The target was a bacterial DUF190 domain-containing protein.

Target sequence: MKEYTLYVGLNDKDTKNQKISTIEAYKMVENTLLNNDVEGATIYEGRGIYKHENGIKIRETTLIIKTIMFDEKAENKYIDNLKRVVSILKTTLNQESVAVQVKDINSNLW

Starting antibody Fv, with each chain numbered sequentially: VH: QVQLVQSGAEVKKPGASVKVSCKASGYTDTNYLMHWVRQAPGQGLEWMGYILPSESNTKYNEKFKGKATMTSDTSASTAYMELSSLRSDDTAVYYCARADDYDSKAADYWGQGTTVTVSS VL: DIVMTQSPSTLSASVGDRVTITCKASQSVKSKLAWYQQKPGKAPKLLISDANKLVSGVPSRFSGSGSGTEFTLTISSLQPDDFATYFCQQNDSNPYTFGQGTKLEIK

Predicted complex (target, then binder):
């Protein structure tokens, strides 16, 4: 089984400021996941920090989306769904990129 | 193959509004961007905005905020753009243009254009 | 707004010629650049996406190159069907601006 983690910063890539409220961004993320057959996810809110090439330090709200692929037989479809989610979120939230982390896990439903 | 068919030419007086439709036929998929682009007589192309029908999400060129309203009806495979408070300088051909690649946003399919003429 | 400046504004050429059209952006648009062909009375037609990706069904005599602020459309051997107006468009930053166009005419 694999756990996927998406890191979605909320600062607009062009203005470098957050243009969409965090509440609206949650709704956008939730709707995009559900509309693209992601069975379940947990969304965390974090503070992202990074330094631009020009030395400017940036702080932004980051939505952290964790989802688990339980059905290994549907792995390719699941990855395609997540790639589509990433492409949509990059567009609707005007992001340059979305960091994706993949981790092998042992997970069960009790 | 996708084909986009737009509504017919319109002649309007200043102050009126117009709603242009863009209906997709052939291959149907809800995962696309629908751009709207205008071309004034003898002029170049001007991007007005797009809608993502699957997300009910819009982005406008700031120049057209308050002037243009973009909507869609996914059950009818139709996108709409309404222009309000028309002026003579809104006279142009208006194109819908579909992009299937969210990352490139390059428009693979174009409607035939709808001529809107605003005159007194 | 990012200004896209095309050169030349008009280009005269003969069938069989190699032609080059340049598009310059007022700031980096990375590789988010498309090329369109438009004939009189017709909608634009996409030729190139992402600076250098030839669209399926577009003849291989068309090619695109560049990144950042400077981009080039090349037609390696001009055909009669290629006499048209060409537009670049950046798709990096709202508003997604077009160049002013390059009219390719028969010499």
């Amino acid at each position: 089984m694999k756990e996927y983690t998406l890191y979605v910063g909320l600062n607009d890539k062009d203005t470098k400021n957050q243009k969409i409220s965090t509440i609206e961004a949650y709704k956008m993320v939730e709707n995009t996941l559900l509309n693209n057959d992601v069975e379940g996810a947990t969304i965390y809110e974090g503070r992202g920090i990074y330094k631009h090439e020009n030395g400017i330090k940036i702080r932004e709200t980051t939505l952290i989306i964790k989802t688990i692929m339980f059905d290994e037989k549907a792995e390719n479809k699941y990855i395609d769904n997540l790639k589509r989610v990433v492409s949509i979120l990059k567009t609707t939230l005007n992001q340059e990129s979305v960091a994706v982390q993949v981790k092998d896990i042992n997970s069960n439903l009790w | 193959q996708v084909q986009l068919v737009q509504s017919g030419a319109e002649v309007k007086k200043p102050g009126a509004s117009v709603k242009v439709s863009c209906k997709a036929s052939g291959y149907t998929d809800t995962n696309y961007l629908m751009h709207w682009v205008r071309q004034a007589p003898g002029q170049g192309l001007e991007w007005m905005g797009y809608i993502l029908p699957s997300e009910s999400n819009t982005k406008y060129n700031e120049k057209f905020k308050g002037k243009a309203t973009m909507t869609s009806d996914t059950s009818a495979s139709t996108a709409y753009m309404e222009l309000s408070s028309l002026r003579s300088d809104d006279t142009a051909v208006y194109y819908c243009a579909r992009a299937d690649d969210y990352d490139s946003k390059a428009a693979d399919y174009w409607g035939q254009g709808t001529t809107v003429t605003v005159s007194s | 707004d990012i200004v896209m400046t095309q050169s030349p504004s008009t280009l005269s050429a003969s069938v069989g010629d190699r032609v080059t059209i340049t598009c310059k952006a007022s700031q980096s648009v990375k590789s988010k650049l498309a090329w369109y062909q438009q004939k009189p009375g017709k909608a634009p037609k996409l030729l190139i996406s992402d600076a250098n990706k030839l669209v399926s069904g577009v003849p291989s005599r068309f090619s695109g190159s560049g990144s950042g602020t400077e981009f080039t459309l090349t037609i390696s051997s001009l055909q009669p069907d290629d006499f048209a107006t060409y537009f670049c468009q950046q798709n990096d930053s709202n508003p997604y601006t077009f160049g002013q166009g390059t009219k390719l005419e028969i010499k």

The structures and binding effects described here were all predicted by computation, not measured.

The first design made the change light N94->H in CDR-L3, where the asparagine had no consistent contact with the target. The prediction flagged a possible large loss of affinity. The antibody could no longer be placed reliably on the target, so there were no contacts to explain why. The starting sequence remained the current lead.

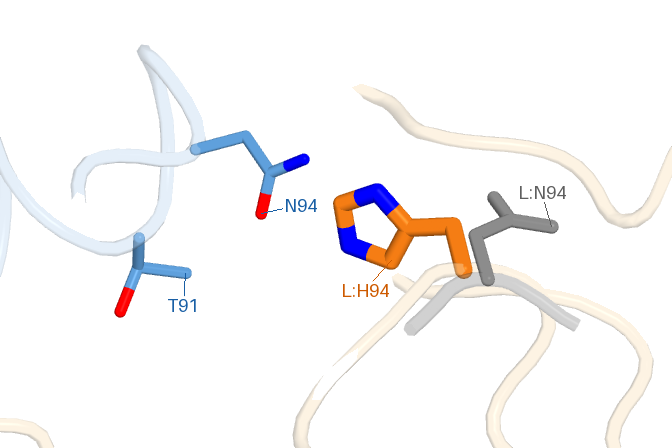
Light N94->H is shown near target T91 and N94, with the old side chain in gray, the new one in orange and target residues in blue. Throughout, dashed lines are the polar contacts of just the one model drawn; some don't hold up in repeat predictions, and the text doesn't count them.

Next came heavy D29->S in CDR-H1 and heavy E55->Q in CDR-H2, each removing a negative charge. D29 had no regular target partner, while E55 hydrogen-bonded to target T32 and lay against T32, I88 and T92. Computed against the current lead, the pair was strongly negative for binding. No dependable bound structure emerged, and the loss could not be assigned to either change.

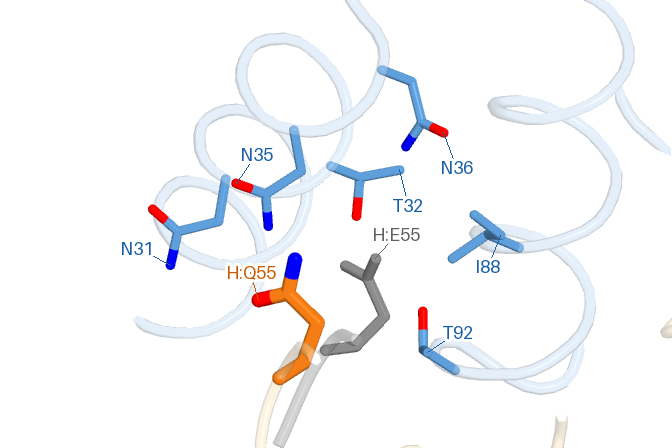
Heavy E55->Q is overlaid on the earlier design's pose, near target T32, I88 and T92.

The third design combined heavy N57->Y in CDR-H2 with heavy A99->P and K105->R in CDR-H3. N57 rested on target T92, K105 grazed target T91, and A99 made no lasting contact. For this variant, predicted binding probably improved, and it became the current lead.

The antibody shifted on the target. Y57 reached target M28 as well as T92 and hydrogen-bonded to the T92 backbone. R105 lay against target T91 and bonded to target N94 and the K90 backbone, although it came near the positive target K13. P99 did not engage the target. Elsewhere, heavy L33 gained contact with target T91 as heavy L52 lost it. The larger side chains may have helped through their reach, and proline may have stiffened the loop, but their effects could not be separated.

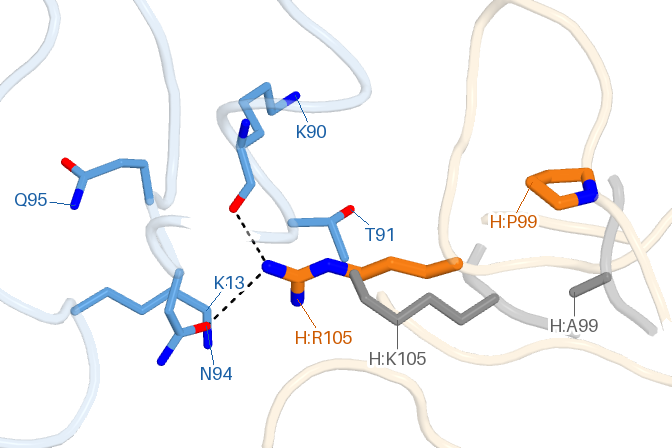
Heavy K105->R and A99->P are shown with target K13, K90, T91 and N94.

On that background came heavy N31->D in CDR-H1 and heavy S104->N in CDR-H3. Heavy N31 only brushed target N35, N36 and I88, while S104 hydrogen-bonded to target S87 through both backbone and side chain. The calculation flagged a possible affinity gain, and both changes joined the current lead.

D31 now hydrogen-bonded to target N36, N104 kept the bonds to target S87, and both leaned on target I88. A plausible reading was that these polar side chains found hydrogen-bond partners while also covering the hydrophobic isoleucine.

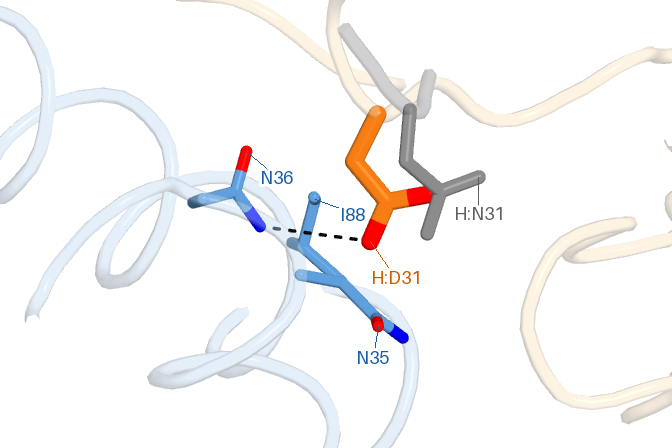
Heavy N31->D is shown beside target N35, N36 and I88.

Heavy E55->Q then returned on its own. In the current lead, the glutamate touched target N31 and hydrogen-bonded to the side chain and backbone of target T32. The computed comparison came out positive for binding, and Q55 was carried forward.

Glutamine kept the contact with target N31 and the bond to the T32 side chain, giving up the backbone bond. A neutral amide generally costs less to pull out of water than a carboxylate, which may have suited these uncharged partners. The earlier loss could therefore have come from heavy D29->S or from the different surroundings in the starting antibody.

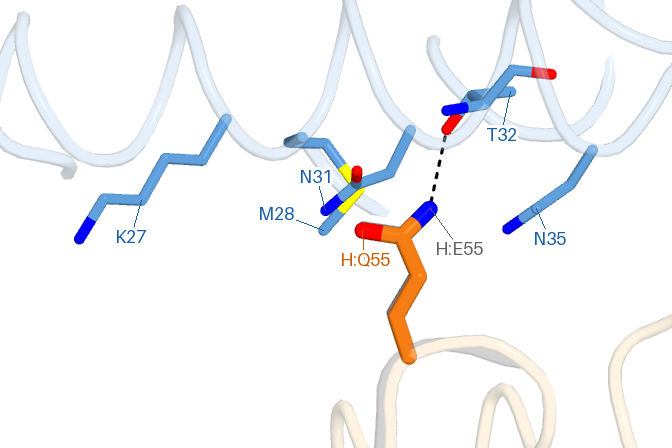
Heavy E55->Q is shown with target M28, N31, T32 and N35.

The next design put two glutamines into CDR-H1 with heavy T30->Q and L33->Q. T30 sat against target R84, and L33 against target T91. Modelled binding for this variant probably deteriorated sharply.

Q30 hardly reached target R84. Q33 formed hydrogen bonds to target T91 and T92, but heavy Y50 lost its contact with T91 and heavy Y57 its bond to the T92 backbone. The new polar bonds may have been poor compensation for a snug nonpolar fit.

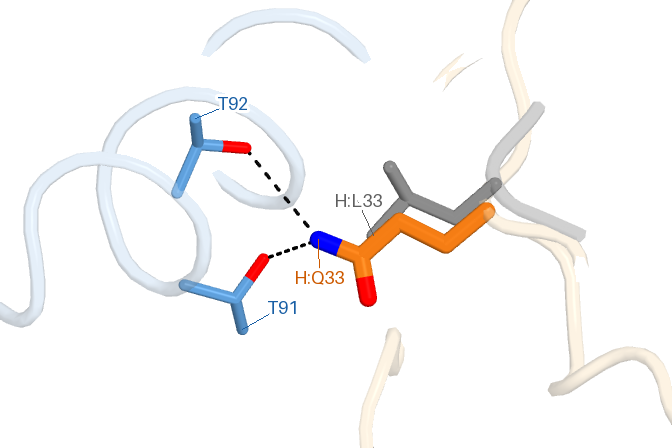
Heavy L33->Q is shown next to target T91 and T92.

Heavy R105->D reversed a charge in CDR-H3. The arginine had hydrogen-bonded to target T91 and the K90 backbone, pressing against T91 while sitting near the like charge of target K13. The prediction flagged this change as possibly neutral for affinity, and the current lead kept R105.

Aspartate retained only a hydrogen bond to target T91. Relief from charge repulsion may have offset the lost contacts, so a positive charge did not appear essential here.

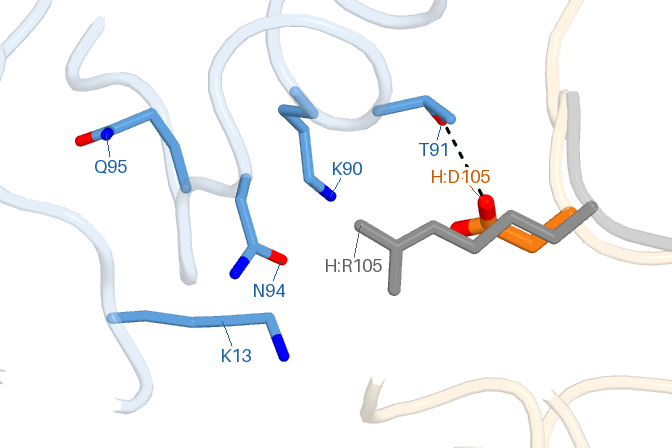
Heavy R105->D is shown with target K13, K90 and T91.

Heavy S54->D added a charge in CDR-H2, where the serine just skimmed target N35. Set against the current lead, the computed outcome was negative for binding.

Aspartate made no better contact, and heavy D31 moved from target N36 to N35. The extra carboxylate, with no partner of its own, may have disturbed the arrangement around D31.

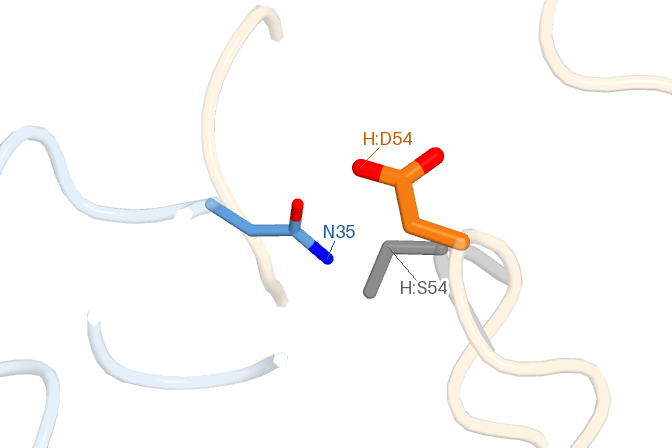
Heavy S54->D is shown beside target N35.

Another design paired heavy Q55->H with heavy R105->Q. Q55 touched target N31 and bonded to T32, while R105 engaged target K90 and T91. For this pair, predicted binding probably fell a long way.

H55 contacted target M28, N31 and T32, with hydrogen bonds to T32. Q105 still touched target T91 but made no hydrogen bonds, and heavy D101 and Y102 came away from target R84 and D80, respectively. The histidine's broader contact may have been outweighed by a loosened CDR-H3, though either change could have been responsible.

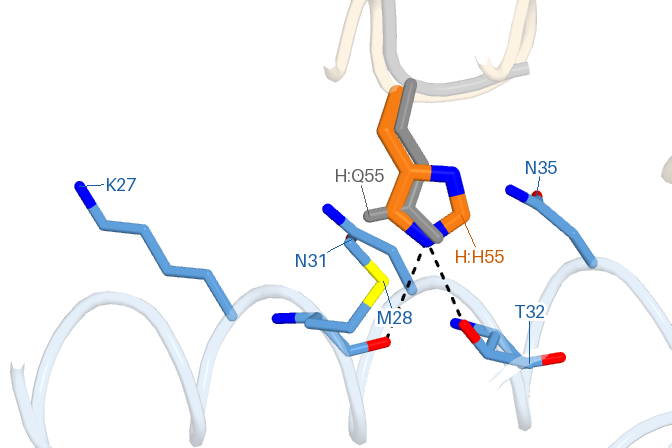
Heavy Q55->H is shown among target M28, N31 and T32.

Heavy D31->N, heavy N104->G and the CDR-L1 change light K30->S came together. D31 bonded to target N36, N104 bonded to target S87, both touched target I88, and light K30 formed a salt bridge with target E96. The model flagged a possible steep drop in affinity.

Heavy N31 bonded to the target N35 backbone instead, G104 kept only a backbone bond to target S87, and light S30 scarcely met E96. Losing a salt bridge and the cover over I88 together could account for the drop.

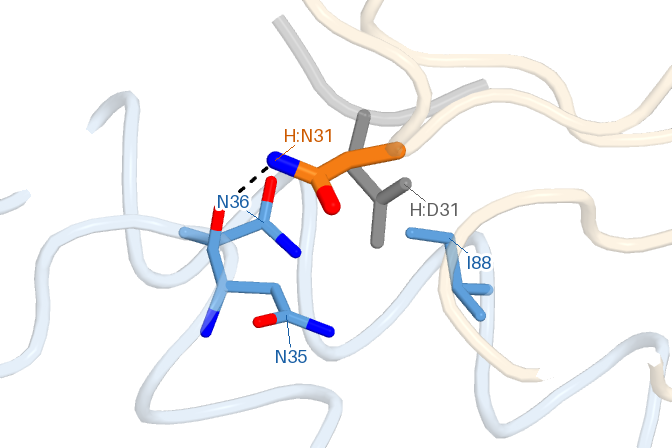
Heavy D31->N is shown with target N35, N36 and I88.

Heavy L33->T in CDR-H1 and heavy Y50->T in CDR-H2 replaced two side chains that both rested on target T91. Relative to the current lead, the computed result was heavily negative for binding.

Neither threonine held a contact with the target. Heavy Y57 also lost target M28 and its bond to the T92 backbone, and heavy D101 left target R84. The threonines were probably too short to fill the space around T91.

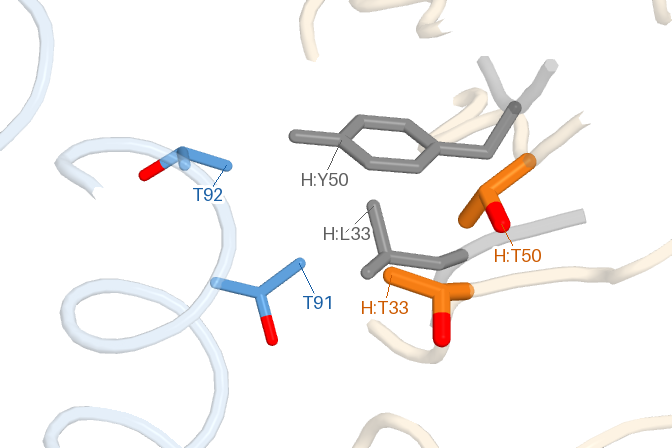
Heavy Y50->T and L33->T are shown with target T91 and T92.

Heavy Q55->S changed only the residue that met target N31 and hydrogen-bonded to T32. For the serine variant, binding was expected to deteriorate greatly.

S55 had no stable target contact, and a new one between heavy S54 and target N35 apparently did not make up for it. Serine can form hydrogen bonds too, so the likely problem was its shorter reach.

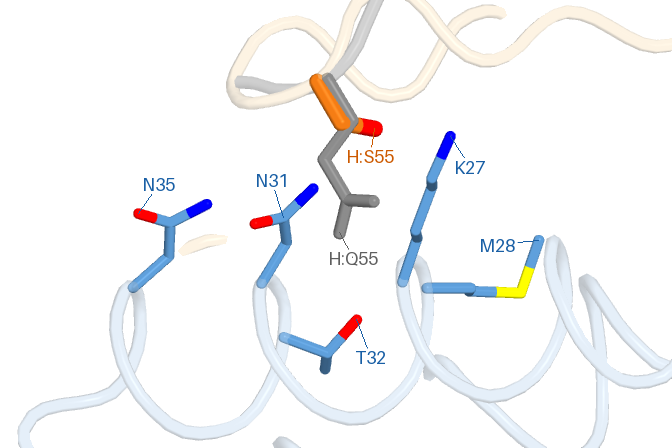
Heavy Q55->S is shown near target N31, T32 and N35.

The following design introduced heavy T30->W and Y50->R, at positions that touched target R84 and T91, respectively. The prediction flagged a possible loss of affinity.

Both new residues kept those partners, and R50 added a bond to the target T91 backbone. However, heavy D31 slid from target N36 to N35, and heavy Y57 lost its bond to the target T92 backbone. Accommodating the new side chains may have cost their neighbours more than it gained.

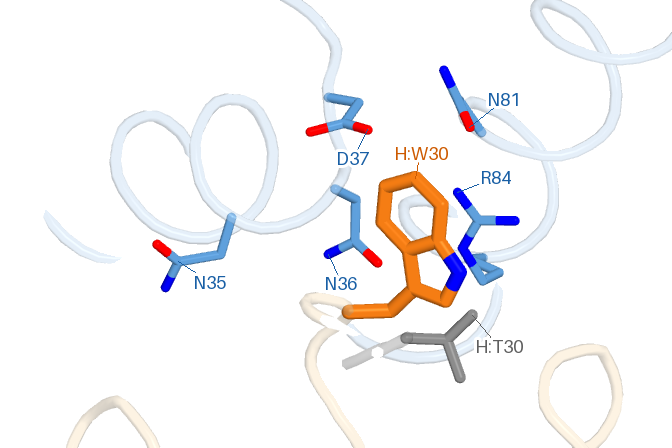
Heavy T30->W is shown with target N35, N36, N81 and R84.

Heavy D31->N and R105->K restored two starting residues. D31 had contacted target N36 and I88, and R105 had bonded to target K90 and T91. Computed alongside the current lead, this design was markedly negative for binding.

Heavy N31 still bonded to target N36 and touched I88, while K105 met target T91 without hydrogen bonds. Heavy T30 and D101 both lost target R84, and heavy Y102 lost its bond to target D80. Since position 105 had tolerated aspartate, the loss of arginine as such was an unlikely explanation. The missing T91 bond, the change at heavy 31 or the wider loosening could each have contributed.

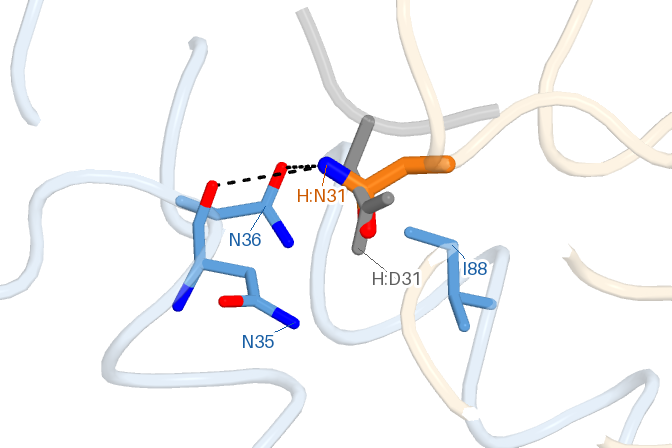
Heavy D31->N is shown alongside target N35, N36 and I88.

Heavy Y32->H in CDR-H1 was then combined with heavy N104->D and A106->T in CDR-H3. Of the old residues, only N104 consistently engaged the target, at S87 and I88. For this variant, modelled binding probably weakened.

H32 reached target R84, and D104 formed a salt bridge with R84 and a bond to the target I88 backbone while holding on to S87. T106 stayed uninvolved. Heavy T30 lost R84 and heavy Y102 fitted less closely against target D80, but the contacts gave no clear explanation.

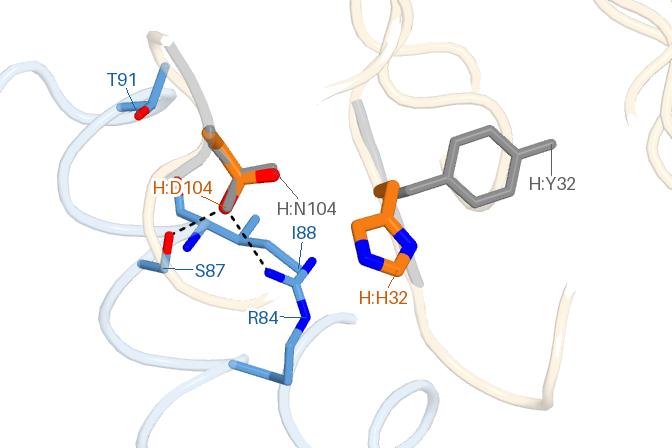
Heavy N104->D and Y32->H are shown with target R84, S87 and I88.

Heavy N104->D was also paired with heavy D108->Y in the same loop. N104 lay against target S87 and I88, whereas D108 had no persistent target contact. The calculation flagged a possible decline in affinity.

D104 again kept its partners and bonded to the target I88 backbone, this time without the salt bridge, and Y108 found no partner. The cost of partly burying a charge would fit both D104 designs, although neither isolated that change.

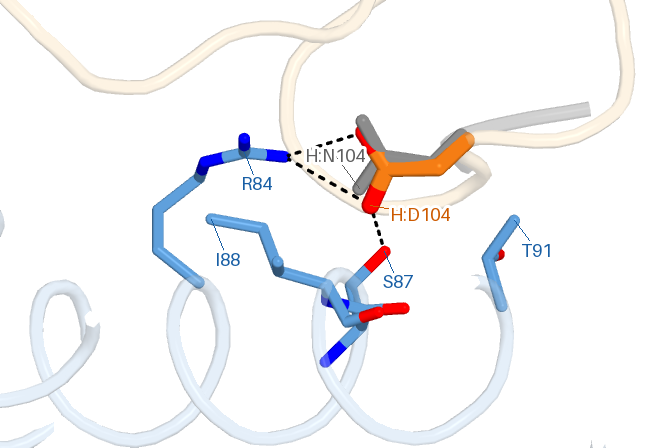
Heavy N104->D is shown near target R84, S87, I88 and T91.

Heavy Y50->L, S54->I and Y57->F made CDR-H2 more hydrophobic. Y50 leaned on target T91, S54 brushed target N35, and Y57 spanned target M28 and T92 with a bond to the T92 backbone. Compared with the current lead, the computed effect on binding was strongly negative.

L50 only grazed target T91, and I54 gained nothing at target N35. F57 kept the ring contacts but, lacking a hydroxyl, lost the hydrogen bond. Heavy R105 also sat less closely against T91. A poorer fit around the two target threonines was a likely cause.

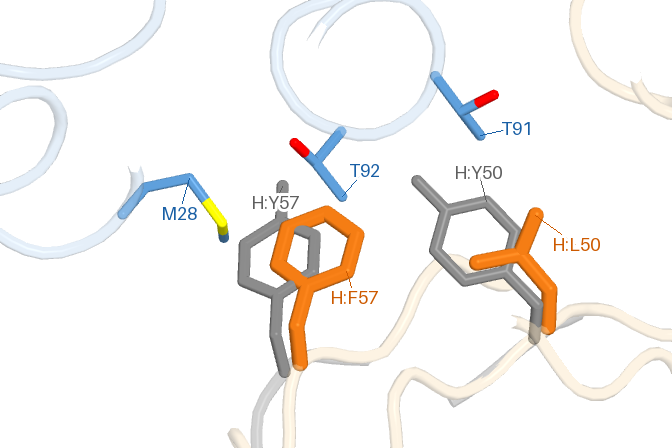
Heavy Y57->F and Y50->L are shown with target M28, T91 and T92.

The best design overall was the fifth, carrying heavy N31->D, E55->Q, N57->Y, A99->P, S104->N and K105->R with an unchanged light chain. It was predicted to bind far better than the start, with a confidently modelled interface.

Final sequence: VH: QVQLVQSGAEVKKPGASVKVSCKASGYTDTDYLMHWVRQAPGQGLEWMGYILPSQSYTKYNEKFKGKATMTSDTSASTAYMELSSLRSDDTAVYYCARPDDYDNRAADYWGQGTTVTVSS VL: DIVMTQSPSTLSASVGDRVTITCKASQSVKSKLAWYQQKPGKAPKLLISDANKLVSGVPSRFSGSGSGTEFTLTISSLQPDDFATYFCQQNDSNPYTFGQGTKLEIK

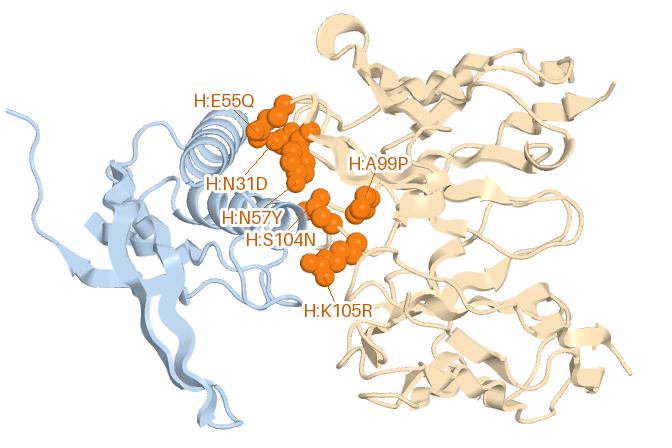
The whole final complex is shown with the target in pale blue, the antibody in pale orange and side chains that differ from the start as orange spheres.

The predictions favored a binder that fitted closely around target T91 and T92, using leucine at heavy 33 and tyrosines at heavy 50 and 57, with Y57 also reaching target M28. Nearby, they favored polar side chains of suitable length and charge: glutamine at heavy 55 for target T32, aspartate at heavy 31 for target N36, and asparagine at heavy 104 for target S87 and I88. Heavy 105 accepted arginine or aspartate, both of which hydrogen-bonded to target T91. The best design also kept heavy T30 and D101 on target R84, heavy Y102 on target D80 and K83, and salt bridges from light K30 and D92 to target E96 and K13.

The predictions disfavored serine at heavy 55 and aspartate at heavy 54, each tested alone. With less certainty, because the changes came in groups, they also disfavored shrinking the side chains around target T91 or making them more polar, and putting aspartate or glycine at heavy 104. Light N94 was better left alone than changed to histidine, despite having no consistent target contact. Above all, they tended to favor changes that preserved the surrounding fit, since several designs gained a hydrogen bond or salt bridge and still lost predicted affinity.